The starting design is a 91-residue minibinder that sits against protein HRI1 from Pleurotus, mainly through its first strand and fourth helix. The structures and all effects on binding described here come from computer prediction, not from measurement.

Target sequence: MPASISIRTGIRWIHITADSADETKWGEWSEPTDTVVLTASNGWFLDVRFLRDGGELDWAFAGRRSVKGKITKFEHMIDSRTTDAETVVDEGENMEMEDGSIVERGKMVNPATGSLMVYEEKWHEEESSGGLIIRRKGKQDVWQAIVGDYQLGLGRYQDGGFWAWQARKKDGVWQRIHATKNADPEDSHWLILANE

Starting design: MIKSIDLSRRNIRRSADMLRRFLEARRAGDDSNPHIATLRALAGNNPALIAEAEQMLAKAEANADEEEVTMELTPTGFNFFLNVLYEASRE

Predicted complex (target, then binder):
């Protein structure tokens, strides 16, 4: 499976009860974020999401993707929303549409309502002939990836502060498009997790 | 500050090949390979980086038969070397 770039183009929710989900009551598609996921061919990935309004970090995480049938599981090894990333359940059923877009359906607590809700996310995916993912050995857990004209970085300082950034290559030069305030930490030793 | 990265034998050899070709193409003014042309654009006219790239190549070649080597690089050299590894992965 080749390396890929996944861009979220929409999210929508429905209400569910303990007994059922009602697909006829989907909310409207919206996309409040700039969400980029970079995945290497061996399943290592980074997912970085910034709010379009105000430019704050919405969510950033990294780990390993696996696929079993239509179910895709994203194991979190670092996550901006929790220091217990391994407890996060992140899996969904994917449907490939005729136009090549991917619709992911799953369940999670909607932070806007506090309730468990069925969601759908819409993705535009592009394949890449190569991918590089590296991870820092040492005092901080730091991840960085290059796939295509996209680059992502994320990490957590020892004091718990989380940082992330997104970059694009434009006219042969990398330009940082989004970044948290403190996005350039000291880092020293790196491991290559993927380099196809 | 110095950044380091551990390379497997495969990546020692891949980076050596890409660095050698990059340096040769730079000397010849040759942009015919798109991966090399990308690296030449990123490196620009930066003599310190070119000198560091020559040191990267020498270390990779000296260790081509090892199971692992650690590259120790300036921040600018590290960022360039990540792109060397990435462009090599695209060939």

The binder's first strand pairs with a target strand through backbone hydrogen bonds from Ser4 and Asp6, while Ile5 rests on the target's Trp190 and Ile192. On the fourth helix, Phe78, Leu82 and Leu85 cover a hydrophobic patch formed by the target's Leu132, Ile134 and Trp190. Each round edits the working design, the best so far, and is compared with it.

Round 1 makes the edit Ala41→Ile in the binder's second helix, where alanine has no lasting contact with the target. The variant is predicted to bind better and becomes the working design. Isoleucine lies against Gly172 in a target loop, so the longer side chain probably reaches a surface that alanine cannot.

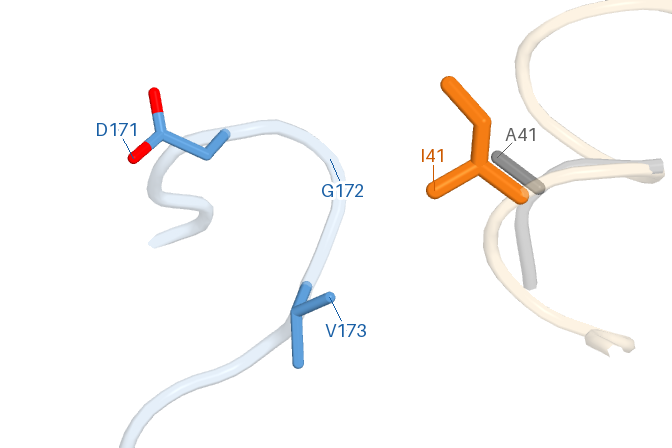
Ala41→Ile, with the old side chain in gray, the new one in orange, and target residues Asp171, Gly172 and Val173 in blue. In every panel, a dashed line is a polar contact in that particular model; the discussion ignores those that don't recur across predictions.

Round 2 tries Ile41→Thr, replacing the side chain that now meets the target's Gly172. Predicted affinity is about the same, and isoleucine stays. Threonine touches the same glycine, which suggests that either β-branched side chain has enough reach.

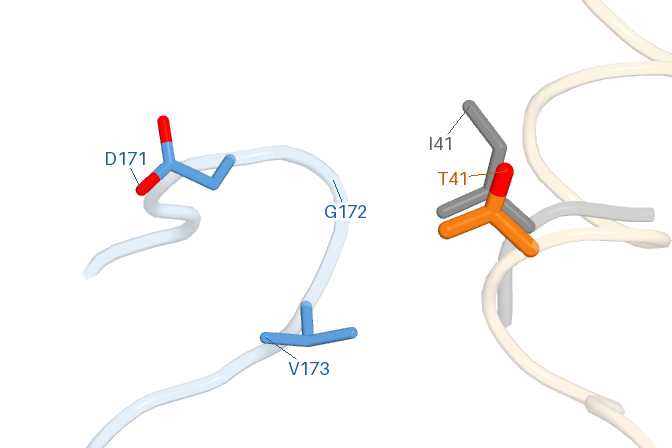
Ile41→Thr beside target residues Asp171, Gly172 and Val173.

Round 3 introduces Asn83→Asp in the fourth helix, where asparagine hydrogen-bonds to the target's Trp174. Predicted affinity is higher, and the edit is kept. Aspartate retains that bond, and its charged carboxylate may be a better acceptor for the indole NH than the neutral amide.

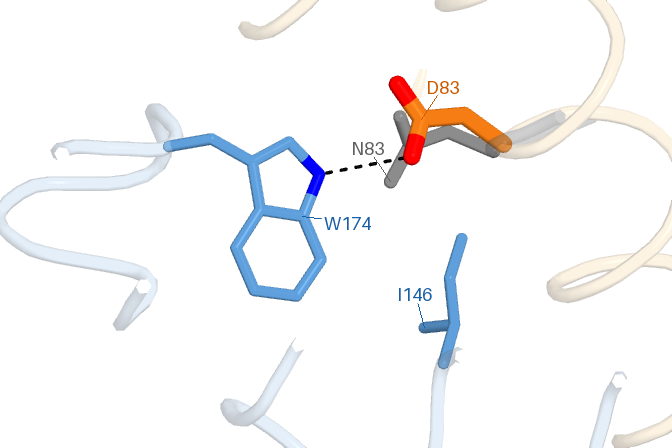
Asn83→Asp with target residues Ile146 and Trp174.

Round 4 combines Thr38→Ser/Pro47→Glu/Tyr86→His. Thr38, in the second helix, only grazes the target's Lys169, and Pro47, in the third, makes no stable contact. Tyr86, in the fourth, lies across the target's Gly130, Gly131, Leu132, Ile146 and Val147, hydrogen-bonding to Ser128 and the backbones of Gly130 and Gly148.

This variant is predicted to bind better, and all three edits carry forward. Ser38 hydrogen-bonds to the target's Lys169, while Glu47 finds no steady partner. His86 sits against the target's Gly131, Ile146 and Gly148, keeping the bond to the Gly148 backbone. Elsewhere, the binder's Arg10 and Arg14 gain hydrogen bonds to the target's Glu196, and the binder's Leu85 backbone gains one to the target's Asn195. The new polar contacts may help, but this round alone cannot assign the credit.

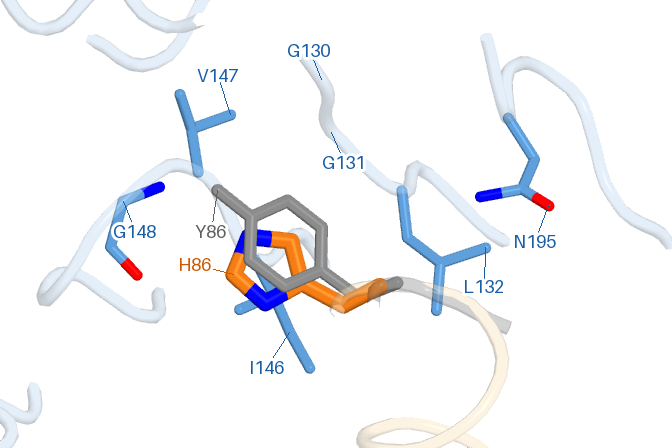
Tyr86→His among target residues including Gly131, Ile146 and Gly148.

Round 5 tests Arg14→His in the first helix, where arginine hydrogen-bonds to the backbones of the target's Asn195 and Glu196. Predicted affinity is essentially unchanged, so arginine remains. Histidine makes no steady contact, and the binder's Arg10 also loses its bond to Glu196. These links to the end of the target chain appear to contribute little.

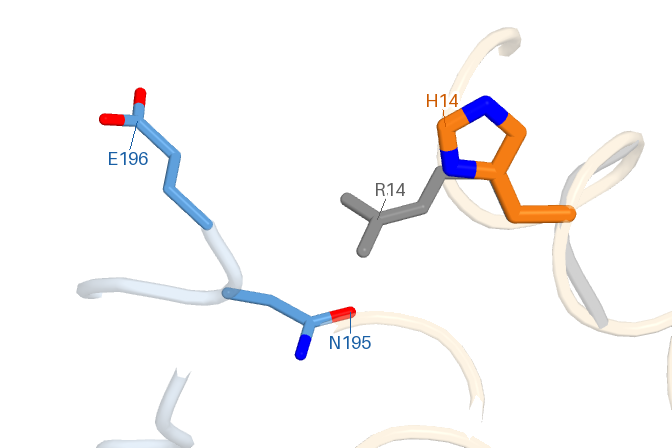
Arg14→His with target residues Asn195 and Glu196.

Round 6 applies Ile2→Lys/Ile5→His/Asp6→His. Ile2, in a loop, brushes the target's Ser188. On the first strand, Ile5 packs against the target's Trp190 and Ile192, while Asp6 pairs with the Trp190 backbone, hydrogen-bonds to the target's His189 and touches its Leu191. The variant is predicted to bind far worse and is dropped. It cannot be placed reliably on the target, so its contacts are unknown. Disturbed strand pairing is a plausible cause, though the edits are not separated here.

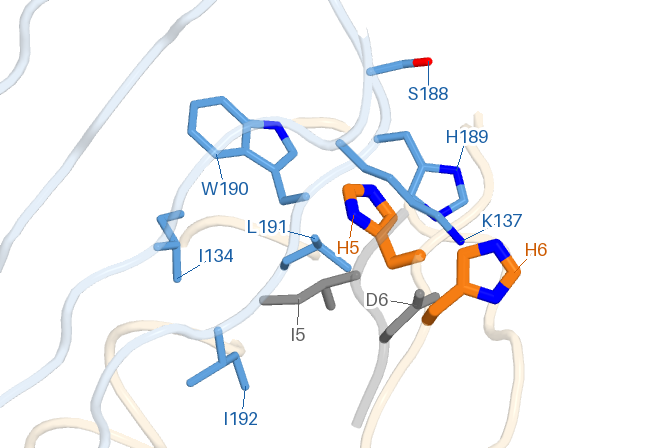
Ile5→His/Asp6→His, laid onto the working design's pose, with target residues including His189, Trp190, Leu191 and Ile192.

Round 7 makes Glu87→Lys in the fourth helix, where glutamate forms a salt bridge with the target's Lys169. Predicted affinity is much lower, and glutamate is retained. The new lysine sits close to Lys169, and the binder's Ser89 and Arg90 lose hydrogen bonds to a target loop. Turning an attraction into a repulsion is the likely cause.

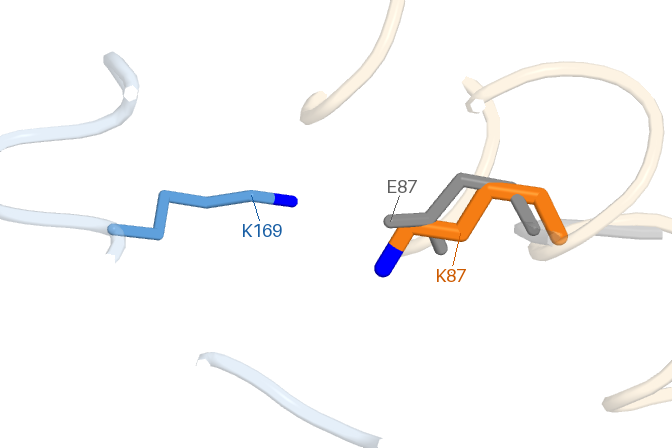
Glu87→Lys with the target's Lys169.

Round 8 takes Ile2→Lys alone, at the loop position that skims the target's Ser188. The variant is predicted to bind about as well, and the working design stands. Lysine makes equally little contact. The loss in round 6 therefore probably comes from position 5, position 6 or both.

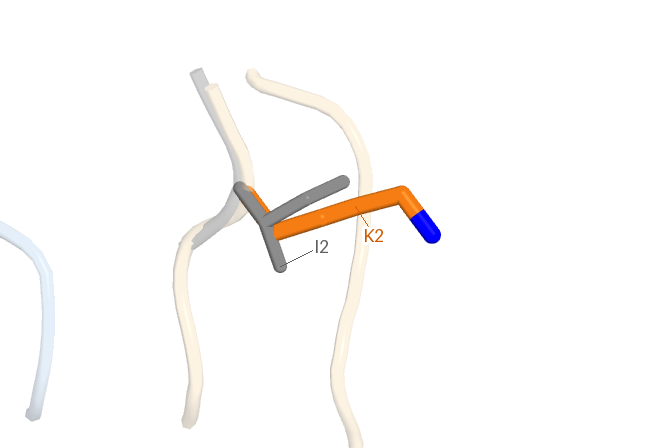
Ile2→Lys, with no target residue near enough to be drawn.

Round 9 tries His86→Tyr, restoring the original residue where histidine meets the target's Gly131, Ile146 and Gly148. It is predicted to bind worse, so histidine stays. Tyrosine recovers its broader footprint and its bond to the target's Ser128, but the binder's Asn11 and Leu85 lose contacts with the target's Ile192 and Asn195, respectively. The smaller ring may let the surrounding interface settle more closely, and it probably supplies at least part of the gain in round 4.

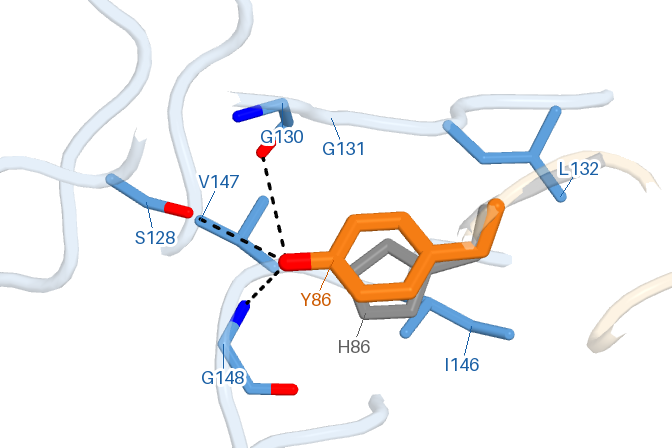
His86→Tyr among target residues including Ser128, Gly131, Ile146 and Gly148.

Round 10 places Ile5→Phe on the first strand, where isoleucine rests on the target's Trp190 and Ile192. Predicted affinity is lower, and the edit is discarded. Phenylalanine keeps both contacts and also reaches the target's Ile134, while the binder's Arg10 and Arg14 lose their bonds to the target's Glu196. Since those bonds seem dispensable in round 5, a poorer fit of the bulky ring is the likelier explanation.

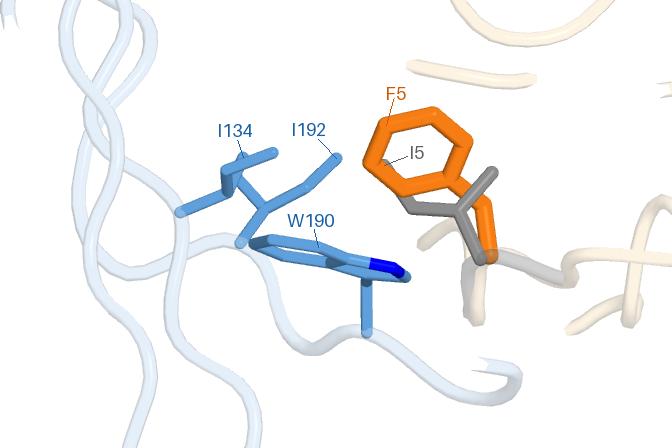
Ile5→Phe with target residues Ile134, Trp190 and Ile192.

Round 11 moves along the strand to Leu7→Phe, where leucine lightly touches the target's Ile192. The variant is predicted to bind worse, and leucine remains. Phenylalanine packs more fully against Ile192, but the binder's Asp6 comes off the target's Leu191, and the arginine bonds to the target's Glu196 disappear again. Making room for the ring may shift its neighbors.

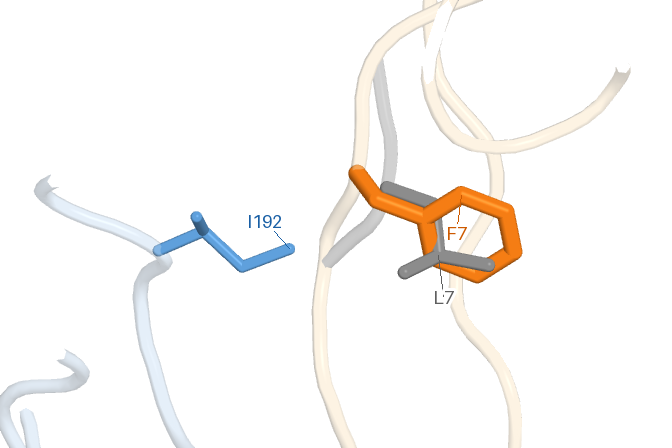
Leu7→Phe with the target's Ile192.

Round 12 tests Arg90→Ile in the fourth helix. Arginine bonds through its backbone to the target's Ser129 and holds a positive charge near the target's Lys169. Predicted affinity hardly changes, and the edit is not adopted. Isoleucine keeps the backbone bond and touches the target's Gly130. Removing the like charge brings no clear gain, so any repulsion here is probably weak.

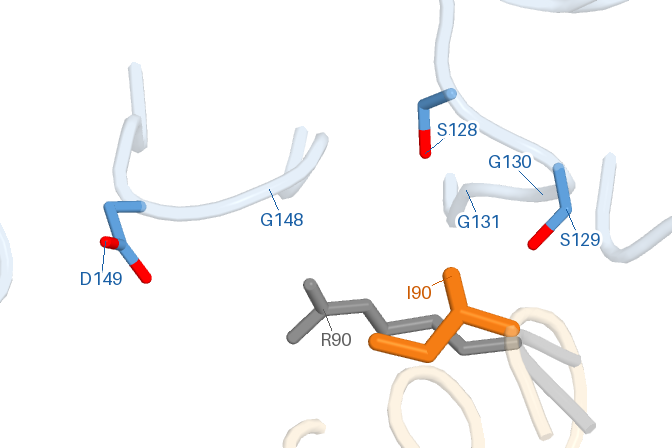
Arg90→Ile beside target residues including Ser129, Gly130 and Gly131.

Round 13 makes Ser4→Arg on the first strand. Serine pairs its backbone with the target's Ser188 and Trp190 and hydrogen-bonds to His189. The variant is predicted to bind about equally well, so serine stays. Arginine lies against His189 in place of that hydrogen bond and preserves the backbone pairing, which is probably what matters here.

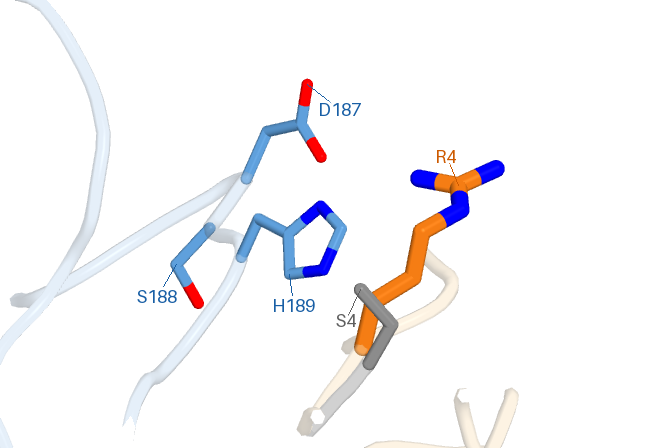
Ser4→Arg with target residues Asp187, Ser188 and His189.

Round 14 combines Asn11→Trp/Ile41→Gln/Leu82→Gln, in the first, second and fourth helices. Asn11 touches the target's Ile192, Ile41 its Gly172, and Leu82 its Leu132 and Ile134. Predicted affinity is far lower, and none of the edits is kept.

Trp11 now lies on the target's Asn195, and the binder's Arg10 and Arg14 lose bonds to that end of the target. Both glutamines keep their predecessors' contacts, with Gln41 adding a hydrogen bond to the target's Asp171 backbone and Gln82 one to its Gln144. Burying a polar amide on the hydrophobic patch may be costly, as may the bulk of tryptophan, but no single edit can be blamed.

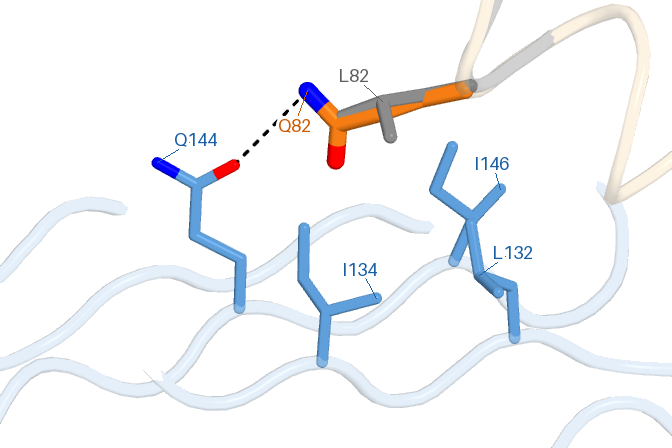
Leu82→Gln with target residues Leu132, Ile134, Gln144 and Ile146.

Round 15 tries Ser4→Trp, again replacing the serine that bonds to the target's Ser188, His189 and Trp190. Predicted affinity stays about level, and serine is retained. Tryptophan leans on Ser188 and His189 with the backbone pairing intact. That such different side chains fare alike suggests this position works chiefly through its main chain.

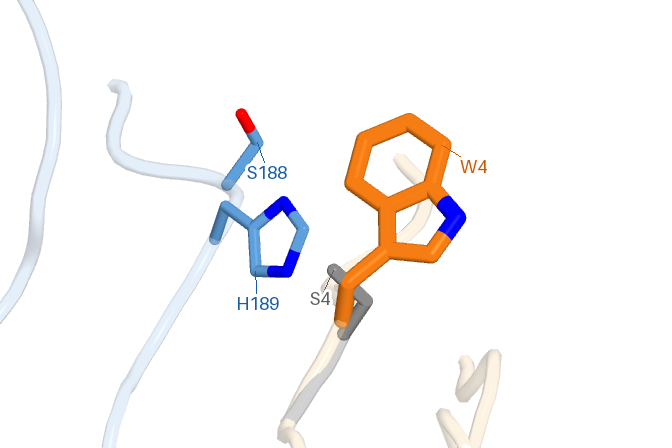
Ser4→Trp with target residues Ser188 and His189.

Round 16 introduces Ser38→Leu in the second helix, where serine hydrogen-bonds to the target's Lys169. The variant is predicted to bind much worse and is set aside. Leucine presses against the lysine but cannot accept a hydrogen bond through its side chain. A larger, nonpolar group probably suits this charged site less well than a small hydroxyl.

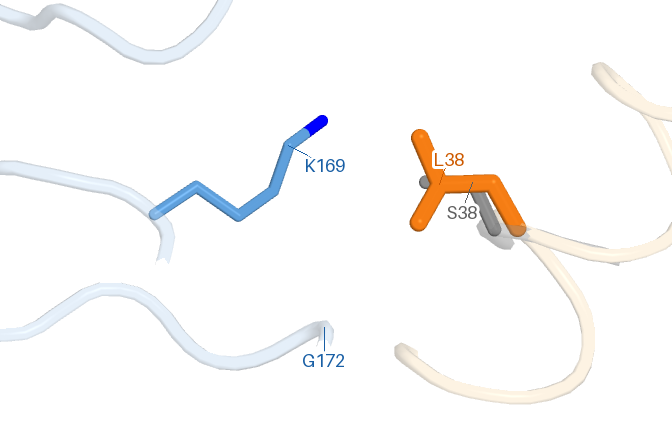
Ser38→Leu with target residues Lys169 and Gly172.

Round 17 makes Leu42→Asn in the same helix, where leucine has glancing contacts with the target's Lys169, Gly172, Val173 and Trp174. Predicted affinity is much lower, and leucine stays. Asparagine still grazes all but Trp174, and the binder's Arg14 loses its bond to the target's Glu196. These small changes do not explain so large a loss. Leucine may support the binder's own helix packing, which polar asparagine, a poor helix former, could upset.

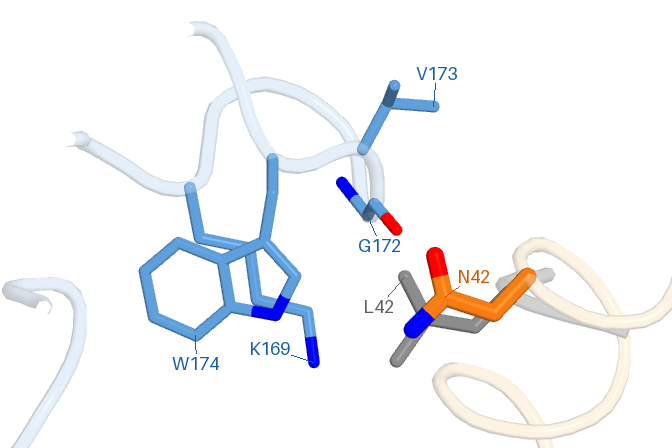
Leu42→Asn with target residues Lys169, Gly172, Val173 and Trp174.

The best design overall is the one reached in round 4, carrying Thr38→Ser/Ala41→Ile/Pro47→Glu/Asn83→Asp/Tyr86→His. It is predicted to bind far better than the starting design, and its interface is modelled with confidence.

Final design: MIKSIDLSRRNIRRSADMLRRFLEARRAGDDSNPHIASLRILAGNNEALIAEAEQMLAKAEANADEEEVTMELTPTGFNFFLDVLHEASRE

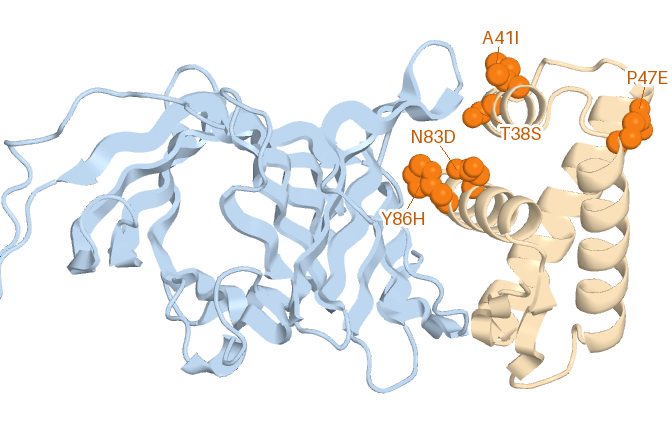
The final complex, with the target in pale blue, the binder in pale orange, and side chains that differ from the start as orange spheres.

Against this target, the predictions favor a binder that pairs its backbone at positions 4 and 6 with the strand around the target's Trp190, with aliphatic side chains at 5 and 7. Hydrophobic residues at binder positions 78, 82 and 85 cover the adjoining patch, though none is tested alone. The target's Lys169 is best met by an acid at 87 and a small hydroxyl at 38. The predictions also favor aspartate at 83 facing the target's Trp174, histidine over tyrosine at 86, isoleucine or threonine at 41, and leucine at 42.

Binder positions 2, 4, 14 and 90 tolerate the single edits tried. The predictions argue against a positive charge at 87, nonpolar bulk at 38, asparagine at 42, phenylalanine at 5 or 7, and histidines at 5 and 6 together. Tryptophan at 11 combined with glutamines at 41 and 82 is also disfavored, despite its new hydrogen bonds, so an added contact need not mean higher predicted affinity.